The target is a GNAT family N-acetyltransferase from Stenotrophomonas.

Target sequence: MHVQVSSRERVAPEHRQQAVDLLRQAFPDMQGEGYAIPGPVALVLAMECDQVVAHLALYERNVLLDGEPERIGLIGGVVVRADVRRQGVASRLIEAAHAELRQRGIDFAVLFALDHRHYASAGYVPMQNETCFIEDGHARRFVYRGGMVAMLGARRWTTAVLDLQGETV

Starting minibinder: MRYRYSRKYFRVSHESFDDKESLKELLREYKAEFLEDVAAGKEDNARNALSMLLVLADIYEKVFPEDPEFLKEVLG

Predicted starting complex, target first:
């Protein structure tokens, strides 16, 4: 098994379809390919025998922290194929995503977890911020229960209002 | 009451949802948050908690189809 990081356009069509199939099994109500707007800058894929066995979508988002511009990473669409679960695969994808974000000079990674316990070992802590985001064309603002942040460098996260200037992931 | 929601936000990992008791605990936590938010008049938080509860219930149904009684308990 190996991990690859590439732009969505450079992923082979058959591997993109396999990733979408994994996502749809995980999220049966998913529309289209399920990616947020603005879209991901990379897909992080775990490959085994030329098959996609796990997926992570990596976003780079220009956000506002109390109105001040910041570039952050967003991580979404983390799915592991059933037969390779509990082998640390998601952790390997997250590590590859964090390495990519660091190479891009990004200090913070944010995600919106259904189960916050999945991400604590990867350095994620709950956010206390109100988050502004777009949901079904509507602006929303509240402290998002599953919002978590990892500090990828020396900068500390804040309690500033986080405006995603788009959808959550 | 009929609930409609659109799954617009994509953030789920399936890696840990193989642990039945862990997933049941999470479902109960979202149910409890939903009820607290309703009681406090926090409509946006309540709507979000309900959306997450329904997503997790769908996952539970697919992963543990042999236990529909738990879903009746937590969604009732």
């Amino acid at each position: 098994m190996h991990v690859q990081v590439s732009s969505r356009e450079r992923v082979a069509p058959e591997h993109r379809q396999q990733a979408v199939d994994l996502l749809r099994q995980a999220f049966p109500d998913m529309q289209g390919e399920g990616y947020a707007i603005p879209g991901p800058v990379a897909l992080v894929l775990a490959m085994e025998c030329d098959q996609v066995v796990a997926h992570l979508a990596l976003y780079e988002r220009n956000v506002l922290l109390d109105g001040e511009p910041e570039r952050i990473g967003l991580i979404g669409g983390v799915v592991v194929r059933a037969d390779v679960r509990r082998q640390g695969v998601a952790s390997r994808l997250i590590e590859a995503a964090h390495a990519e974000l660091r190479q891009r000079g990004i200090d913070f990674a944010v995600l919106f977890a259904l189960d916050h316990r999945h991400y604590a070992s990867a350095g994620y802590v709950p956010m206390q911020n109100e988050t502004c985001f777009i949901e079904d064309g509507h602006a929303r603002r509240f402290v998002y229960r599953g919002g978590m942040v990892a500090m990828l460098g020396a900068r500390r996260w804040t309690t500033a209002v986080l405006d995603l200037q788009g959808e959550t992931v | 009451m009929r609930y409609r929601y659109s799954r617009k936000y994509f953030r789920v990992s399936h890696e840990s949802f193989d642990d039945k008791e862990s997933l049941k605990e999470l479902l109960r936590e979202y149910k409890a948050e939903f009820l607290e938010d309703v009681a406090a008049g926090k409509e946006d938080n309540a709507r979000n908690a309900l959306s997450m509860l329904l997503v997790l219930a769908d996952i539970y149904e697919k992963v543990f189809p042999e236990d529909p009684e738990f879903l009746k308990e937590v969604l009732g």

None of these binders has been made or tested; every structure and binding effect is a prediction.

Round one changes the binder by R7→K, R11→W, E25→Y and N45→L, and it is predicted to bind worse. Originally, R7 and R11 only graze the target, E25 forms a salt bridge with the target's R117, and N45 rests on its F142. Tyrosine cannot keep that charge pairing, but with no reliable pose for the variant, the cause stays open. The starting design remains the current lead.

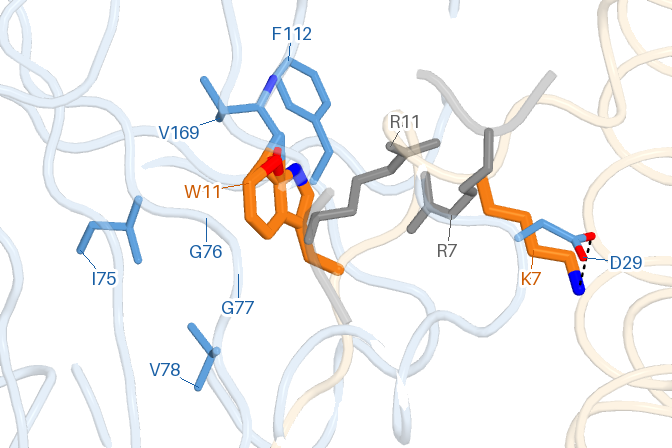
R11→W and R7→K near the target's D29, G77 and V169, with old side chains gray, new ones orange and target residues blue. The close-ups each come from a single predicted structure, whose polar contacts are dashed; the text follows the consensus of the predictions, so the two can differ.

Round two, with R11→K, H14→Y, D18→E and R47→D, leaves predicted binding about the same. Positions 11 and 18 stay marginal, while Y14 still lies against the target's A26 and adds a backbone hydrogen bond to V78. Replacing R47 removes both a salt bridge to the target's E135 and a like-charge encounter with R140, effects that may cancel.

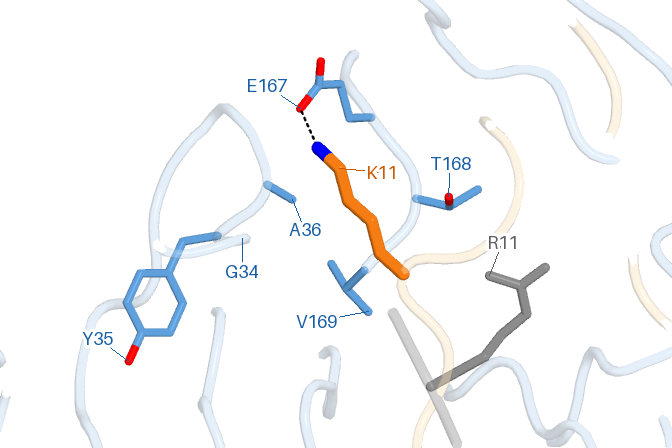
R11→K near the target's T168 and V169, with the old binder laid onto the new pose.

Next come H14→Q and N45→Q, again with little predicted difference. Q14 trades histidine's hydrogen bond to the target's A26 for one to R85. The longer Q45 keeps the target's F142 and reaches the backbone of V143, yet the pair does not displace the current lead.

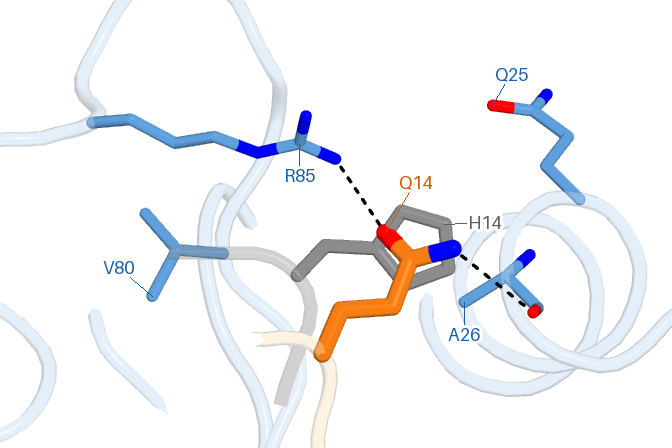
H14→Q beside the target's A26 and R85.

With F10→W, E15→I, S22→W and M52→Y, round four is predicted to bind worse. F10 and E15 are peripheral, but S22 hydrogen-bonds to the target's R117 and M52 sits on L114. Large rings might crowd those sites, though no dependable pose emerges to check this.

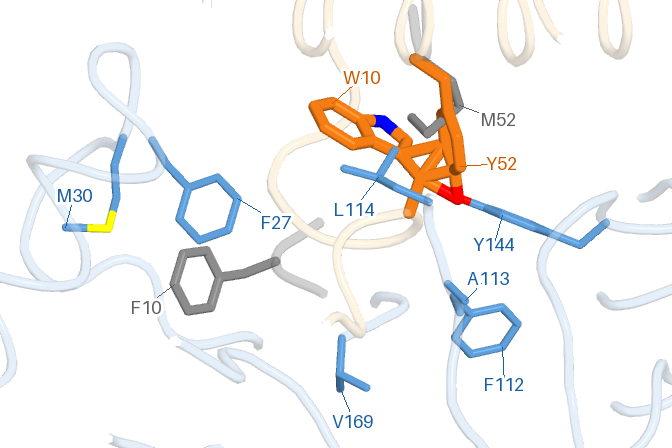
F10→W and M52→Y near the target's F27 and L114, with the variant laid onto the earlier pose.

Predicted binding is also worse in round five, after Y5→R and L26→Y. In the current lead, Y5 brushes the target's D29 and L26, in helix 3, nestles against D115. Tyrosine may be too bulky there, but the variant's placement is uncertain and neither change is tested alone.

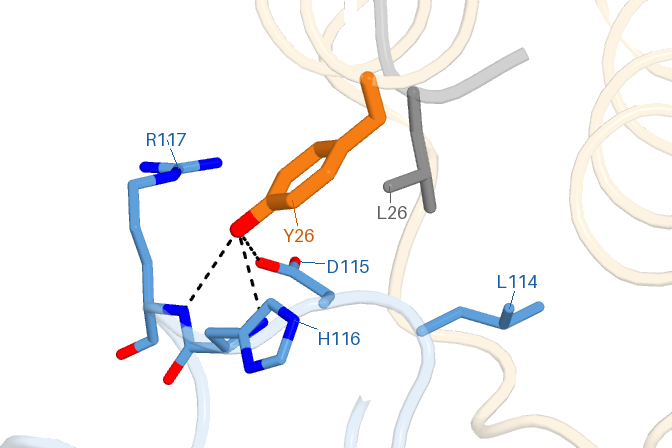
L26→Y beside the target's D115 and R117.

Round six tries S16→K and I59→L, and the prediction hardly moves. Where serine only skims the target's H118, lysine packs and hydrogen-bonds with it; position 59 loses its faint touch on L114. Meanwhile the target's R117 swaps partners, from the binder's S22 to E29, so gains and losses may balance.

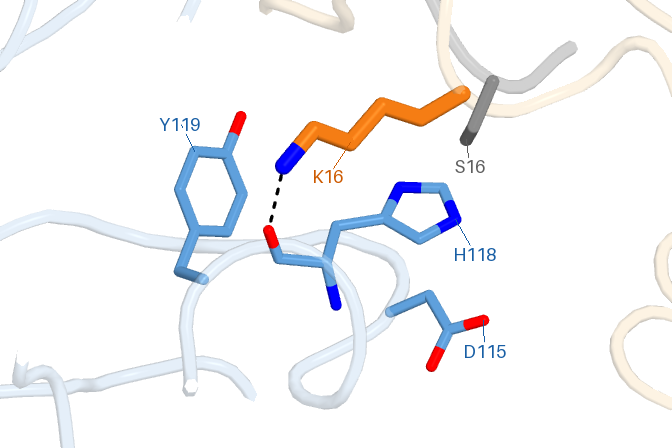
S16→K next to the target's H118.

H14→Y and S16→G, in round seven, are predicted to bind about as well as the current lead. Position 14 loosens its hold on the target's A26, while G16 hydrogen-bonds to H118 through its backbone, needing no side chain to do so.

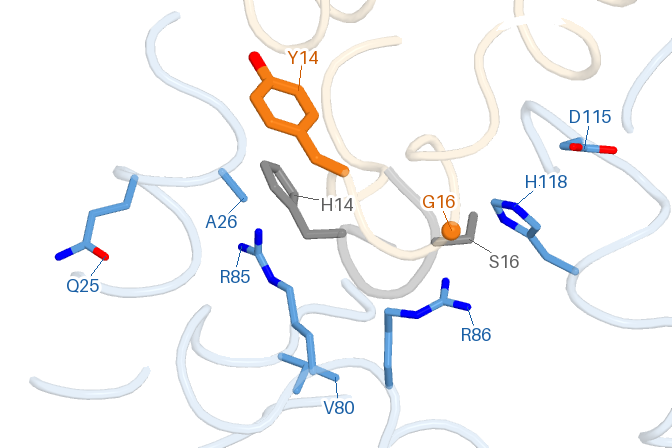
H14→Y and S16→G near the target's A26, R85 and H118.

Round eight combines D18→R, Y30→E, N45→Q and N48→K and is predicted to bind far worse, with no trustworthy pose. Beforehand, Y30 touches the target's L114 and R145, and both asparagines lie on F142. The new R18 and K48 put positive charges near the target's R86 and its arginine-flanked F142, so repulsion is one possibility.

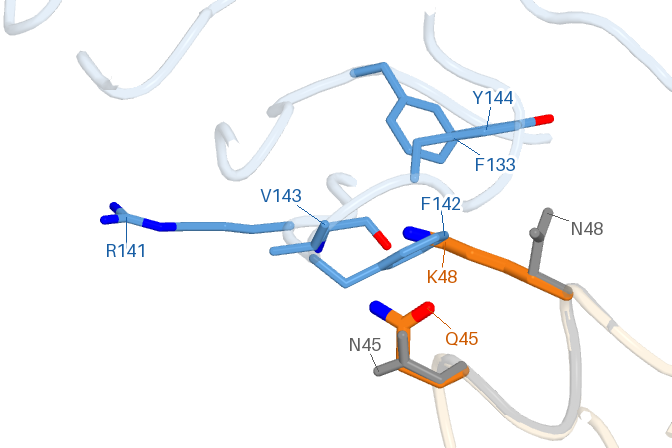
N48→K and N45→Q near the target's F142 and Y144, with the variant laid onto the earlier pose.

R7→N, L26→R, D44→Y and N45→Y make round nine far worse in predicted binding too. They alter a weak contact with the target's F27 and D29, the leucine on D115, and helix 4 neighbors on F142. No convincing pose forms, so the damage cannot be assigned, although both replacements of L26 have now appeared in poorer designs.

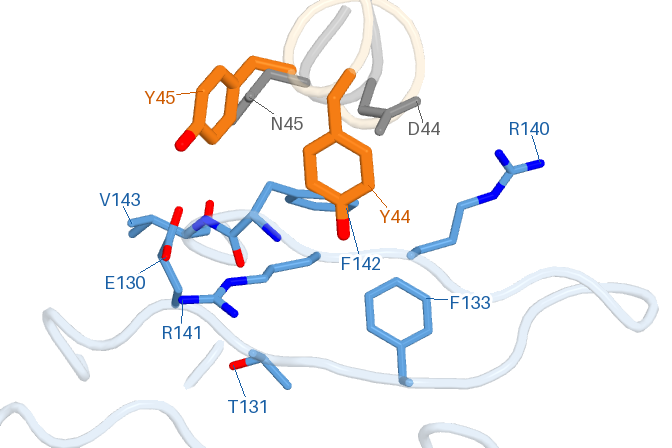
D44→Y and N45→Y near the target's R140 and F142, with the variant laid onto the earlier pose.

Round ten brings R7→D, D19→L, E29→R and D44→H, and is predicted to bind much worse. D19 has no steady partner, and D44 leans on the target's F142. The charge reversals are plausible culprits: D7 would lie near the target's D29, and R29 would face R145, formerly a salt-bridge partner. The pose is too uncertain to confirm this.

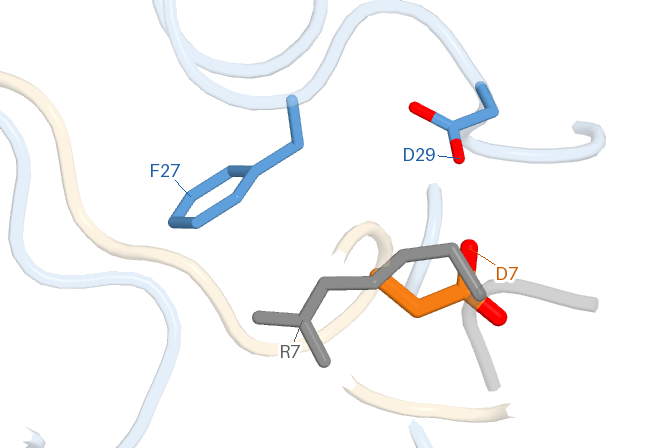
R7→D near the target's F27 and D29.

In round eleven, R11→W, S13→I, H14→E and Y30→W come out roughly level in predicted binding. W11 remains marginal, I13 adds packing on the target's F27, and E14 leaves A26 for A90. W30 preserves tyrosine's contacts with the target's L114 and R145. Round one's R11→W is therefore tolerable, at least in this company.

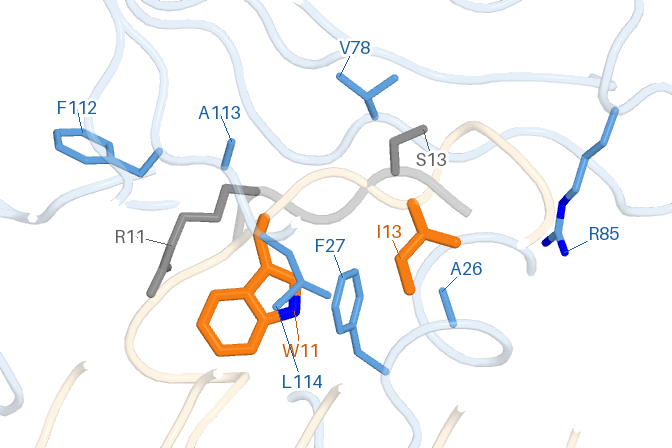
R11→W and S13→I near the target's F27, V78 and L114.

Round twelve pairs E15→Q with N45→Q and is predicted to bind better, becoming the current lead. Q15 stays at the fringe by the target's R85, and Q45 lies on F142 as asparagine does. The binder's M52 gains the target's Y144, while S22 lets go of R117. These contacts do not clearly explain the gain, and Q45 brings none with its partner in round three.

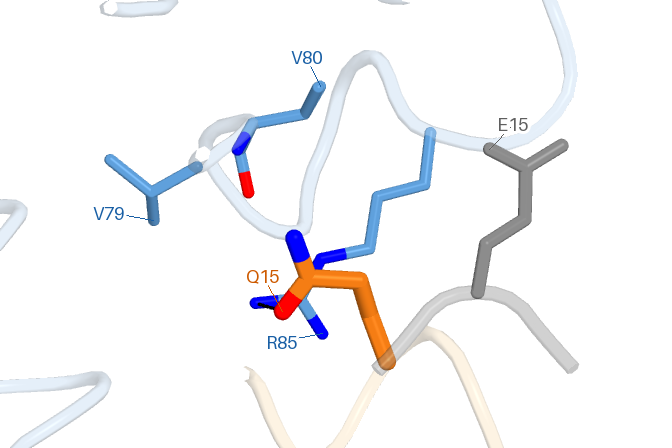
E15→Q near the target's V80 and R85, with the old binder laid onto the new pose.

On this new background, round thirteen's K8→L, R11→T, S13→K and D44→V are predicted to bind far worse. In the current lead, K8 and S13 touch only lightly, R11 lies against the target's F27, G77 and V169, and D44 meets R140 and F142. Valine gives up an acidic group near that arginine, but without a credible pose no single change can be blamed.

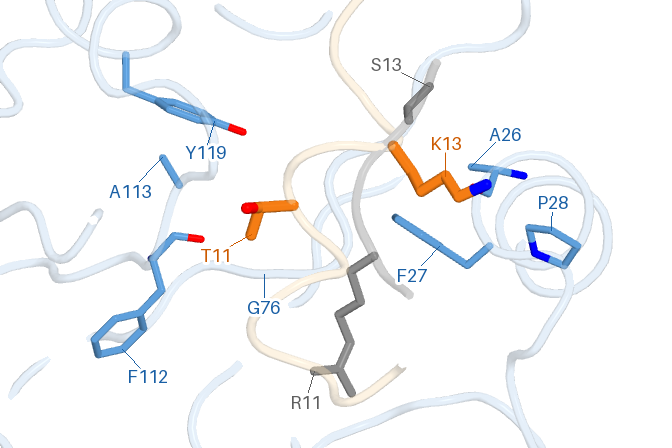
R11→T and S13→K near the target's A26, F27 and G76, with the variant laid onto the earlier pose.

Round fourteen makes R11→G, H14→E, E33→N and D58→Y; predicted binding is better, and all four join the current lead. Glycine sheds most of R11's contacts, so that arginine is dispensable here. N33 still packs on the target's R145, without the salt bridge, and positions 14 and 58 lack steady partners before and after. The pose shifts, returning the binder's S22 to the target's R117 and bringing E29 to H116, which may matter more than any one side chain.

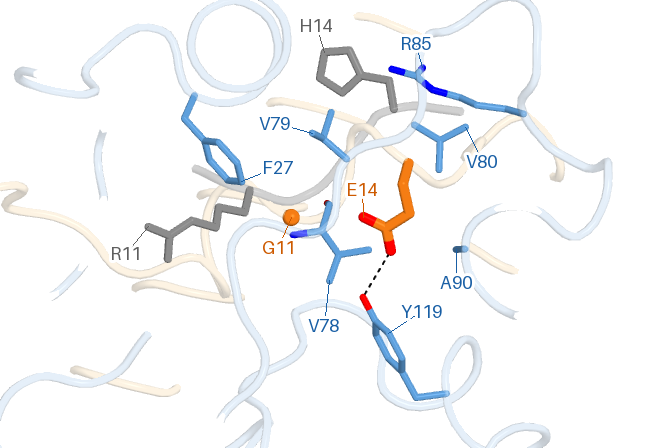
R11→G and H14→E near the target's F27, V78 and R85, with the old binder laid onto the new pose.

With S6→N, L27→M, Y30→D and D44→W, round fifteen is predicted to bind better and becomes the current lead. N6 gains packing on the target's F27, M27 remains out of contact, and D30 drops tyrosine's hydrogen bond to L114. W44 extends from the target's F142 to R140, and a broad indole suits both an aromatic ring and a flat, positive arginine. The pose shifts again and the binder's N48 reaches the target's Y144, so the credit belongs to the set.

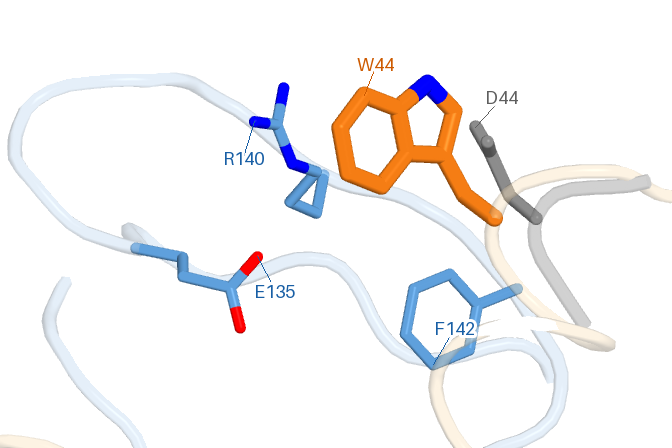
D44→W against the target's R140 and F142.

The best design carries the changes from rounds twelve, fourteen and fifteen. It is predicted to bind far better than the start, with a confidently modelled interface.

Final sequence: MRYRYNRKYFGVSEQSFDDKESLKELMREDKANFLEDVAAGKEWQARNALSMLLVLAYIYEKVFPEDPEFLKEVLG

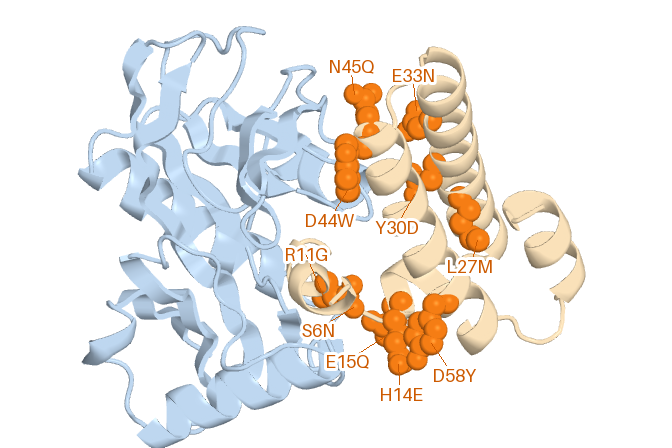
The final complex, with the target pale blue, the binder pale orange and side chains that differ from the start as orange spheres.

So what does this target want? The predictions favor covering its L114 with nonpolar surface, here from the binder's Y9, V55 and L56, while F17 and L26 rest on the target's D115. Along the target's R140 to R145, they favor an aromatic W44, amides at 45 and 48 that hydrogen-bond to the backbone, and M52 for packing.

Complementary charges complete the modelled interface: the binder's E36 and D37 meet the target's R145, D18 meets R86, R7 meets E167, and K8 meets E135. The binder's small, polar S22 holds the target's R117, and E29 hydrogen-bonds to H116.

The predictions argue against reversing charge at binder positions 7, 18 or 29, and against enlarging S22 or L26. Each of these changes comes bundled with others, so they are cautions rather than isolated effects.